# Side-chain edits in a minibinder against a DUF2218 protein

The binder covered a surface of helices, loops and one strand residue on a DUF2218 domain-containing protein from Rhodospirillales. Aromatic and aliphatic side chains lay there alongside histidines, prolines and a few charged groups.

Target sequence: MPTCFAAVETENASKYLMQLCKHFAHKVDVDYDSAQARVEFPPGRCMMTAEGSTLSFYCRSGEDRGIAVMQHILSDHLTRFAWREDITFDWREQFPEPVPDVVRLGFDAG

Starting sequence of the 64-residue binder: VGIRVRFEYRAGGETEVFEITLDEWESMSSREVSELIRNEFSDFDEMMDFLRKLFRAAREARAQ

Predicted structure:
């Protein structure tokens, strides 16, 4: 199944994770805390982590177009919330190793 | 396959219609997909409604 990954460097990693999830929760299924999240977009699943100053996104979809959709959603919304920062996404096609346990388990559960 | 996904939404007080075939959708590049979503939907709720309809139609077509 297609995947993508991005790590964004920001001192507000946890704040932005929670802002994104609070916004998404109005319309999609979200489970989150200050350090991690699972978001069920129509095209697929996004796992997030906030550790220190790193906000990371791990996405999986049944098709490449679902990856493109999720990349757009995440980039658009984070850029709007982080209006004081110059946020740049460097999307990669594969998860870096090692994959955090919460992310691996979040995708292995289905 | 000529399966059409039709989505009606409101823009500027008017009802707008967006329509795409599954063949068109399946032929799109990542850049084309991003441009479509950005150009057609600015509201998260409308975007999610459209995506649910689109991906449901695609899944059902593959099950046939």
């Amino acid at each position: 199944m297609p995947t993508c990954f991005a790590a964004v460097e920001t001192e507000n990693a946890s704040k932005y994770l929670m802002q994104l999830c609070k916004h998404f929760a109005h319309k999609v299924d979200v489970d989150y805390d200050s350090a991690q999240a699972r978001v069920e977009f129509p095209p697929g699943r996004c796992m997030m982590t906030a550790e220190g100053s790193t906000l990371s996104f791990y996405c999986r979809s049944g098709e490449d177009r679902g990856i493109a959709v999720m990349q757009h959603i995440l980039s658009d919304h984070l850029t709007r919330f982080a209006w004081r920062e110059d946020i740049t996404f460097d999307w990669r096609e594969q998860f870096p190793e090692p994959v955090p346990d919460v992310v691996r388990l979040g995708f292995d559960a289905g | 396959v000529g399966i059409r996904v039709r989505f009606e939404y409101r823009a500027g007080g008017e009802t707008e219609v967006f329509e795409i075939t599954l063949d068109e959708w399946e032929s799109m590049s990542s850049r084309e997909v991003s441009e479509l979503i950005r150009n057609e939907f600015s509201d998260f709720d409308e975007m999610m409604d459209f995506l649910r309809k689109l991906f449901r139609a695609a899944r059902e077509a593959r099950a046939q």

At the start, binder helix 1 met target R65, and helix 2 lay against target R65, A68 and H72. Helix 3 reached from target H23, F24 and K27, across P42 and I73, to E63 and G66.

All structures and effects on binding were computed with a model, and none was measured. Each step edited the working design, meaning the best variant so far, and was compared with it.

## Helices 2 and 3 against the target

The first step, L51Q, was predicted to weaken binding greatly. In helix 3, L51 had rested against target P42 and V69, and with glutamine there the binder could not be placed reliably. A polar amide probably suited this nonpolar patch poorly, since it would shed water without gaining hydrogen-bond partners. The starting design was retained.

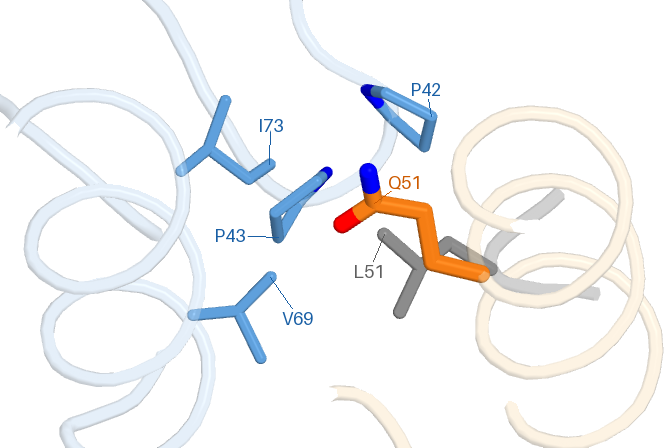
L51Q is shown with the old side chain in gray, the new one in orange, and target P42, P43, V69 and I73 in blue. In every panel, a dashed line is a polar contact in that particular model; the description keeps to bonds found in a majority of the models.

R38M and M48Q, made together, came out behind in the prediction and were dropped. The binder shifted, and position 38 in helix 2 left target H72 for F24, K27, I73 and H77. In helix 3, M48 had touched target K27, V28, P42 and I73, whereas Q48 reached only V28. Binder E26 gained a salt bridge to target R65, but binder I37 lost target H72. Neither edit could be blamed alone.

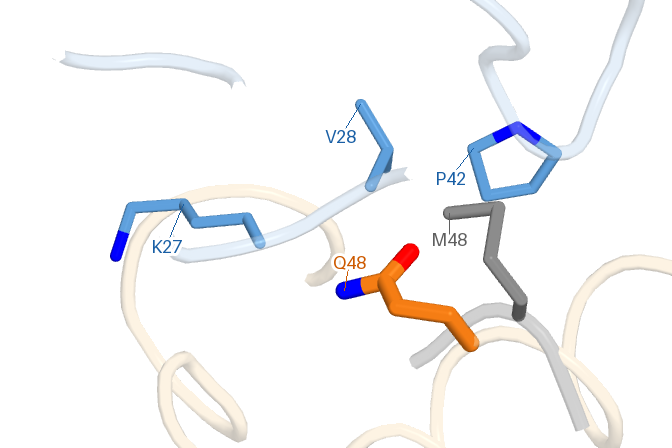
M48Q is shown near target K27, V28 and P42, with the old binder laid onto the new pose.

With I37L, computed binding went up sharply. I37 in helix 2 had contacted only target H72, while leucine reached V69 as well. Binder W25 and V33 also gained contact with target V69, and binder S34 formed a hydrogen bond to target H72. Leucine is the same size as isoleucine but branches farther from the backbone, which may have let the helices fit together more closely. This variant became the working design.

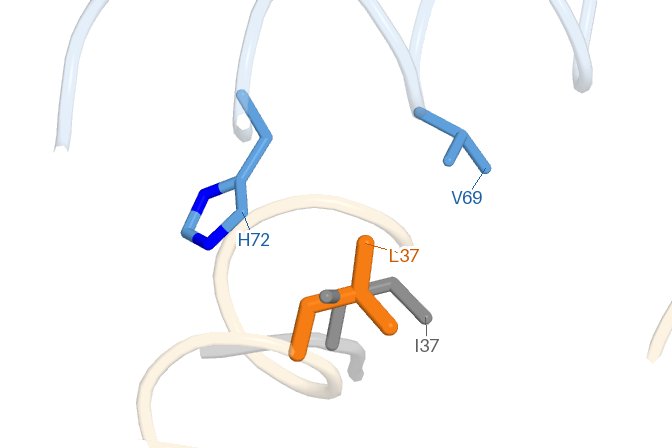
I37L is shown beside target V69 and H72.

M48N was computed to be unfavorable and was not kept. Asparagine still met target K27 and P42 but lost V28 and I73, although binder F44 picked up a contact with the latter. The short, polar side chain apparently could not replace methionine's reach across these nonpolar residues.

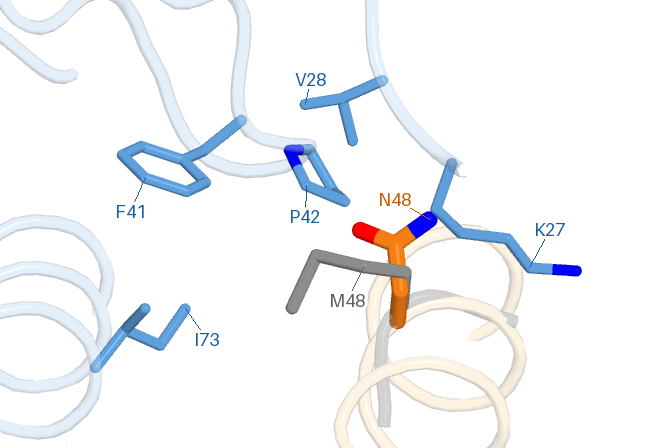
M48N is shown among target K27, V28, F41, P42 and I73.

The F55E variant was predicted to bind more weakly. The ring of F55, in helix 3, had covered target P43, E63, G66 and V69, whereas glutamate only grazed P42. The salt bridge from binder R62 to target E63 disappeared, as did a backbone hydrogen bond between binder W25 and target R65. Lost packing was a likely cause, perhaps compounded by placing a negative charge near target E63. F55 stayed.

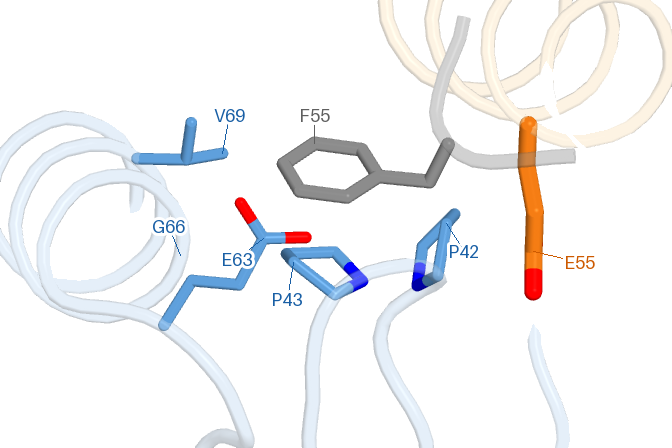
F55E is shown with target P42, P43, E63, G66 and V69.

The next step, M48Y, came out far behind in the prediction. Tyrosine kept the contacts with target K27, V28 and P42 and hydrogen-bonded to the K27 backbone, but lost I73. Binder R52 gave up its own bond to that backbone, and binder F44 lost target H23 and K27 while gaining I73. The rigid ring may have displaced neighbors that flexible methionine accommodated, and the edit was discarded.

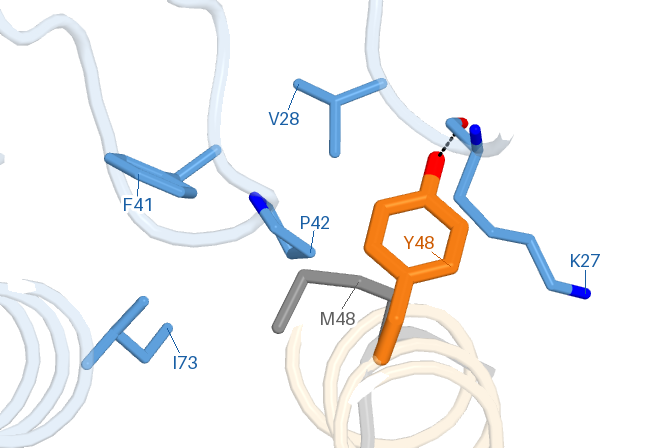
M48Y is shown among target K27, V28, F41, P42 and I73.

Combining L37H with R62V sent computed binding down steeply, and neither was carried forward. L37 had lain against target V69 and H72, and R62 in helix 3 had paired with target E63. The variant gave no dependable arrangement from which to read new contacts. A polar ring at a packing position and the removal of a charge partner were both plausible causes, which this step could not separate.

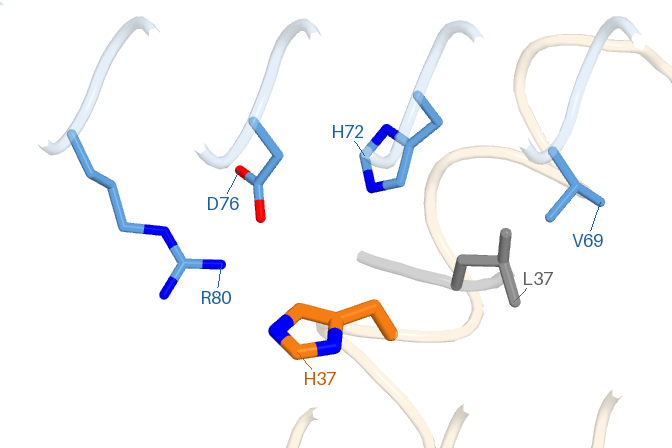
L37H is shown with target V69, H72, D76 and R80.

## The pocket around target F24 and F41

F44L was predicted to weaken binding. In helix 3, F44 had nestled among target H23, F24, K27, V28, F41 and H77, and leucine retained only H23 and F24. The hydrogen bond from binder S34 to target H72 was also lost. Nonpolar character alone seemed insufficient in a pocket lined with rings, and F44 was retained.

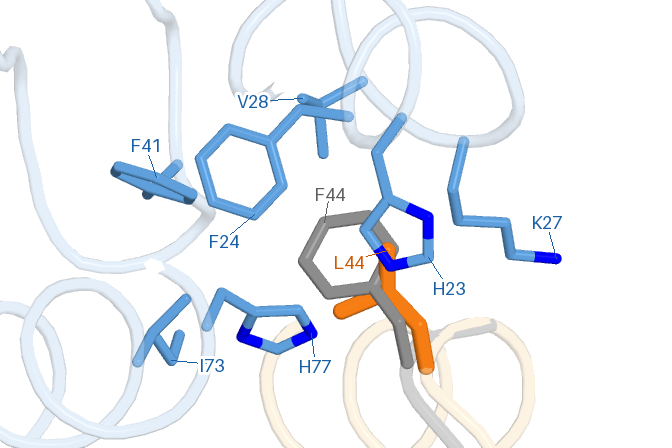
F44L is shown among target H23, F24, K27, V28, F41, I73 and H77.

At the same position, F44I was computed to be strongly unfavorable and was set aside. Isoleucine touched target H23, F24 and H77 but missed K27, V28 and F41, and binder S34 again lost its hydrogen bond. The contacts did not explain why it fared worse than leucine. Its branching next to the backbone, which suits helices less well, may have added to the cost of removing the ring.

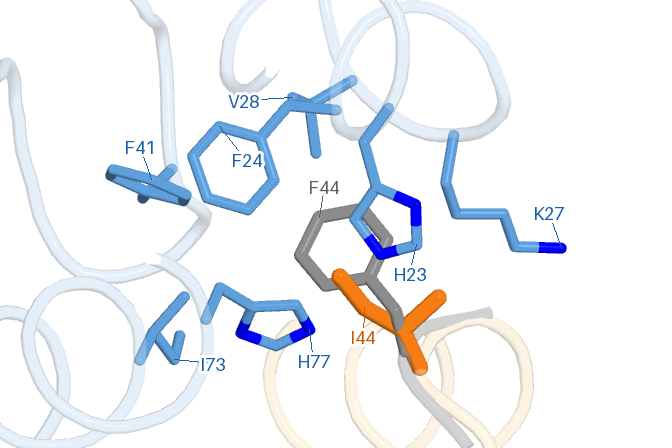
F44I is shown among target H23, F24, K27, V28, F41, I73 and H77.

## The surface around target V69 and P42

A variant with both L37M and L51E was predicted to bind far more weakly and was dropped. Both leucines had contacted target V69, with L37 also meeting target H72 and L51 target P42. After the edits, the binder's position was too uncertain to interpret. Burying a charge at position 51 would be costly, in keeping with L51Q, but this step alone could not apportion the loss.

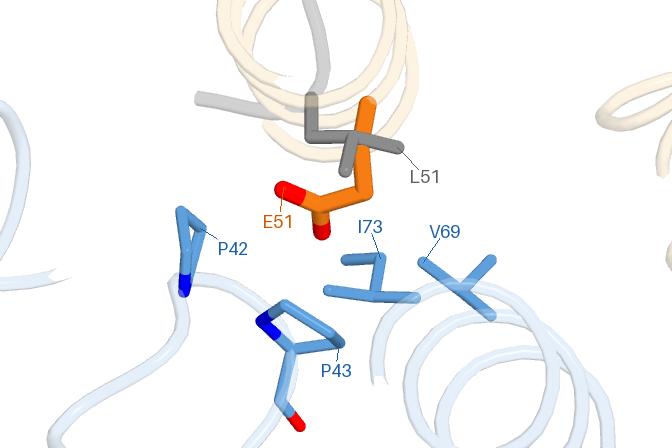
L51E is shown with target P42, P43, V69 and I73.

Computed binding went down with R52I, so arginine stayed. In helix 3, R52 had leaned on target P42 and hydrogen-bonded to the backbone of target K27, despite lying near that lysine's positive charge. Isoleucine kept only the P42 contact. The hydrogen bond and the like-charge pairing vanished together, leaving the worth of each unclear.

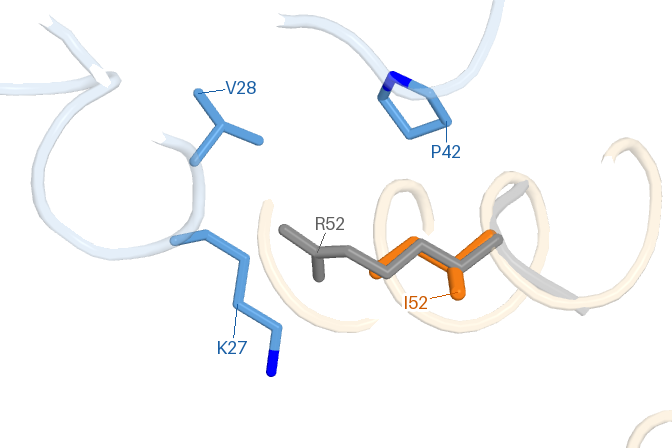
R52I is shown beside target K27, V28 and P42.

L37M on its own came out behind in the prediction. Methionine still touched target V69 and H72, but the neighboring gains from I37L were undone: binder W25 and V33 lost target V69, and binder S34 lost its bond to target H72. Leucine, which was kept, thus appeared to help seat its neighbors. The milder loss here also suggested that L51E had contributed substantially in the paired step.

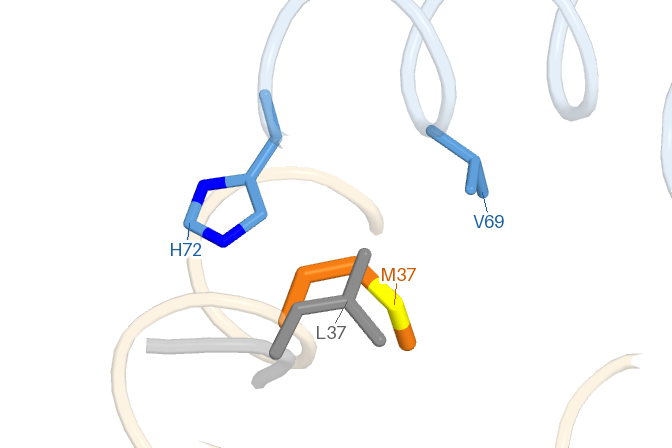
L37M is shown beside target V69 and H72.

## The binder's scaffold and the interface rim

V1S was predicted to strengthen binding and joined I37L in the working design. Neither valine nor serine at the binder's N-terminus made lasting contact with the target, and the only gain was added packing between binder S34 and target H72. Serine may suit an exposed chain end, but the contacts offered no clear explanation.

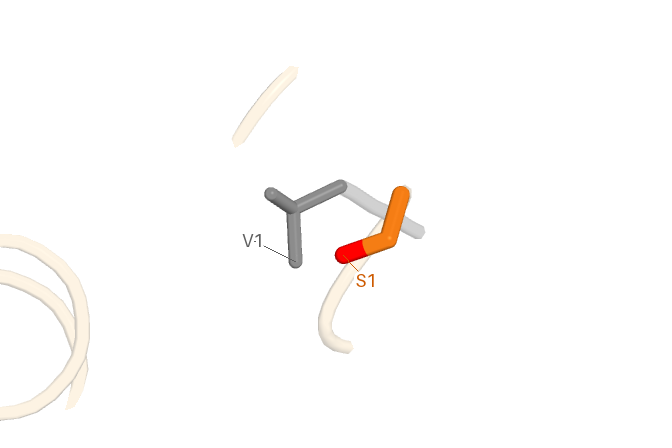
V1S is shown, with no target residue near enough to be drawn.

R52V left computed binding about the same and was not adopted. Like isoleucine, valine kept target P42 while losing both the hydrogen bond to the target K27 backbone and the like-charge pairing. That bond therefore seemed dispensable. The contacts did not reveal why the two replacements differed, though valine was tested with V1S already present.

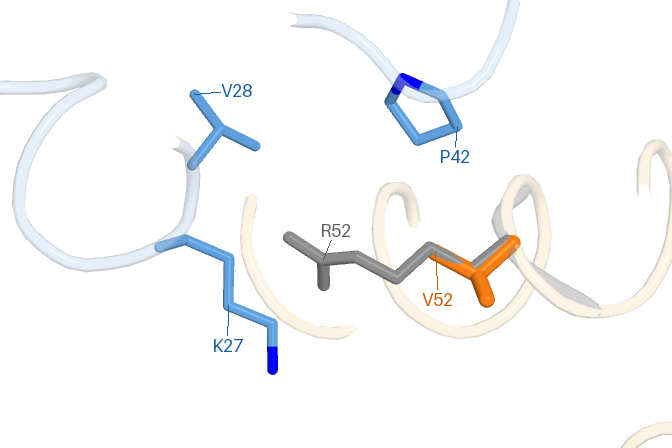
R52V is shown beside target K27, V28 and P42.

Together, F7V and E16R came out ahead in the prediction, and both entered the working design. These positions, in binder strands 1 and 2, had no persistent target contact before or after. Binder F55 gained target R65, while binder W25 lost target V69 and its backbone hydrogen bond with R65, and binder M47 lost target H72. An indirect adjustment through the binder's fold was possible, but the contacts did not account for the gain, and neither edit was tested alone.

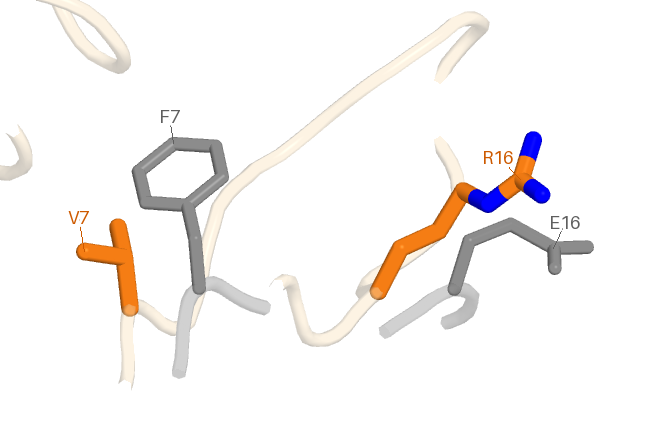
F7V and E16R are shown with the old binder laid onto the new pose and no target residue near enough to be drawn.

S34Q made little difference to predicted binding, and serine stayed. S34 in helix 2 had hydrogen-bonded to target H72. Glutamine instead bonded to target Q71 and the A68 backbone while resting against A68 and H72. Among other changes, binder M28 lost its backbone hydrogen bond with target R65, and binder V33 lost target V69. Gains and losses plausibly canceled.

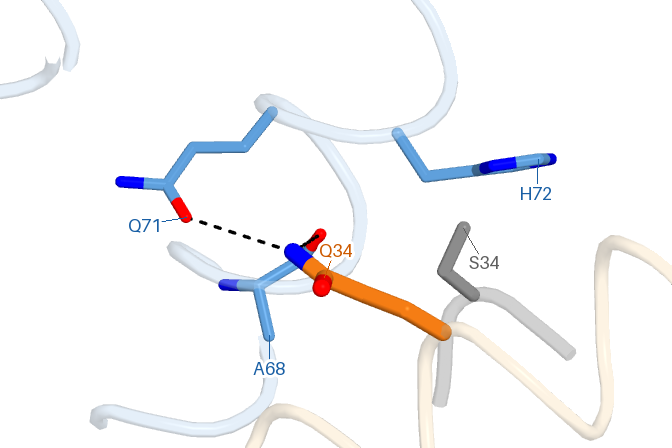
S34Q is shown with target A68, Q71 and H72.

W25E was predicted to weaken binding severely and was rejected. The tryptophan in helix 1 had lain against target R65, whereas glutamate found no stable partner on the target. Binder M28 lost its backbone hydrogen bond with target R65, and binder R62 came near that same positive charge. Although glutamate could in principle pair with arginine, R65 seemed better served by a broad aromatic face.

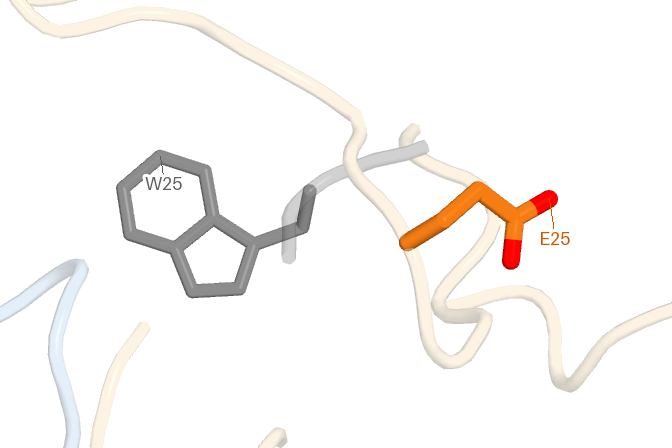
W25E is shown with the old binder laid onto the new pose and no target residue near enough to be drawn.

## The interface as a whole

The best design overall carried V1S, F7V, E16R and I37L, and was predicted to bind far more tightly than the start, with a confidently modelled interface.

Final sequence: SGIRVRVEYRAGGETRVFEITLDEWESMSSREVSELLRNEFSDFDEMMDFLRKLFRAAREARAQ

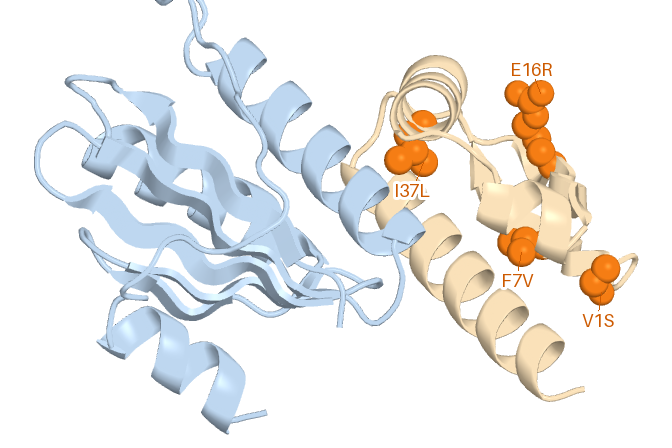
The final complex is shown with the target in pale blue, the binder in pale orange, and the side chains that differ from the start as orange spheres.

The predictions favored a nonpolar binder face with closely matched shapes. On helix 3, this meant an aromatic F44 in the pocket around target F24 and F41, a long and flexible M48 spanning target V28 and I73, L51 against target P42 and V69, and the F55 ring over target P43 and G66. On helix 2, leucine at position 37 was preferred to isoleucine or methionine against target V69 and H72. On helix 1, the W25 ring was favored against target R65.

Polar contacts surrounded this face, including salt bridges from binder D49 to target K27 and from binder R62 to target E63, whose separate contributions were not tested. Binder position 34 tolerated glutamine, position 52 tolerated valine though not isoleucine, and edits away from the interface could raise computed binding. The predictions disfavored polar or charged replacements at binder positions 25, 48, 51 and 55, smaller aliphatic side chains at 44, and a bulky tyrosine at 48.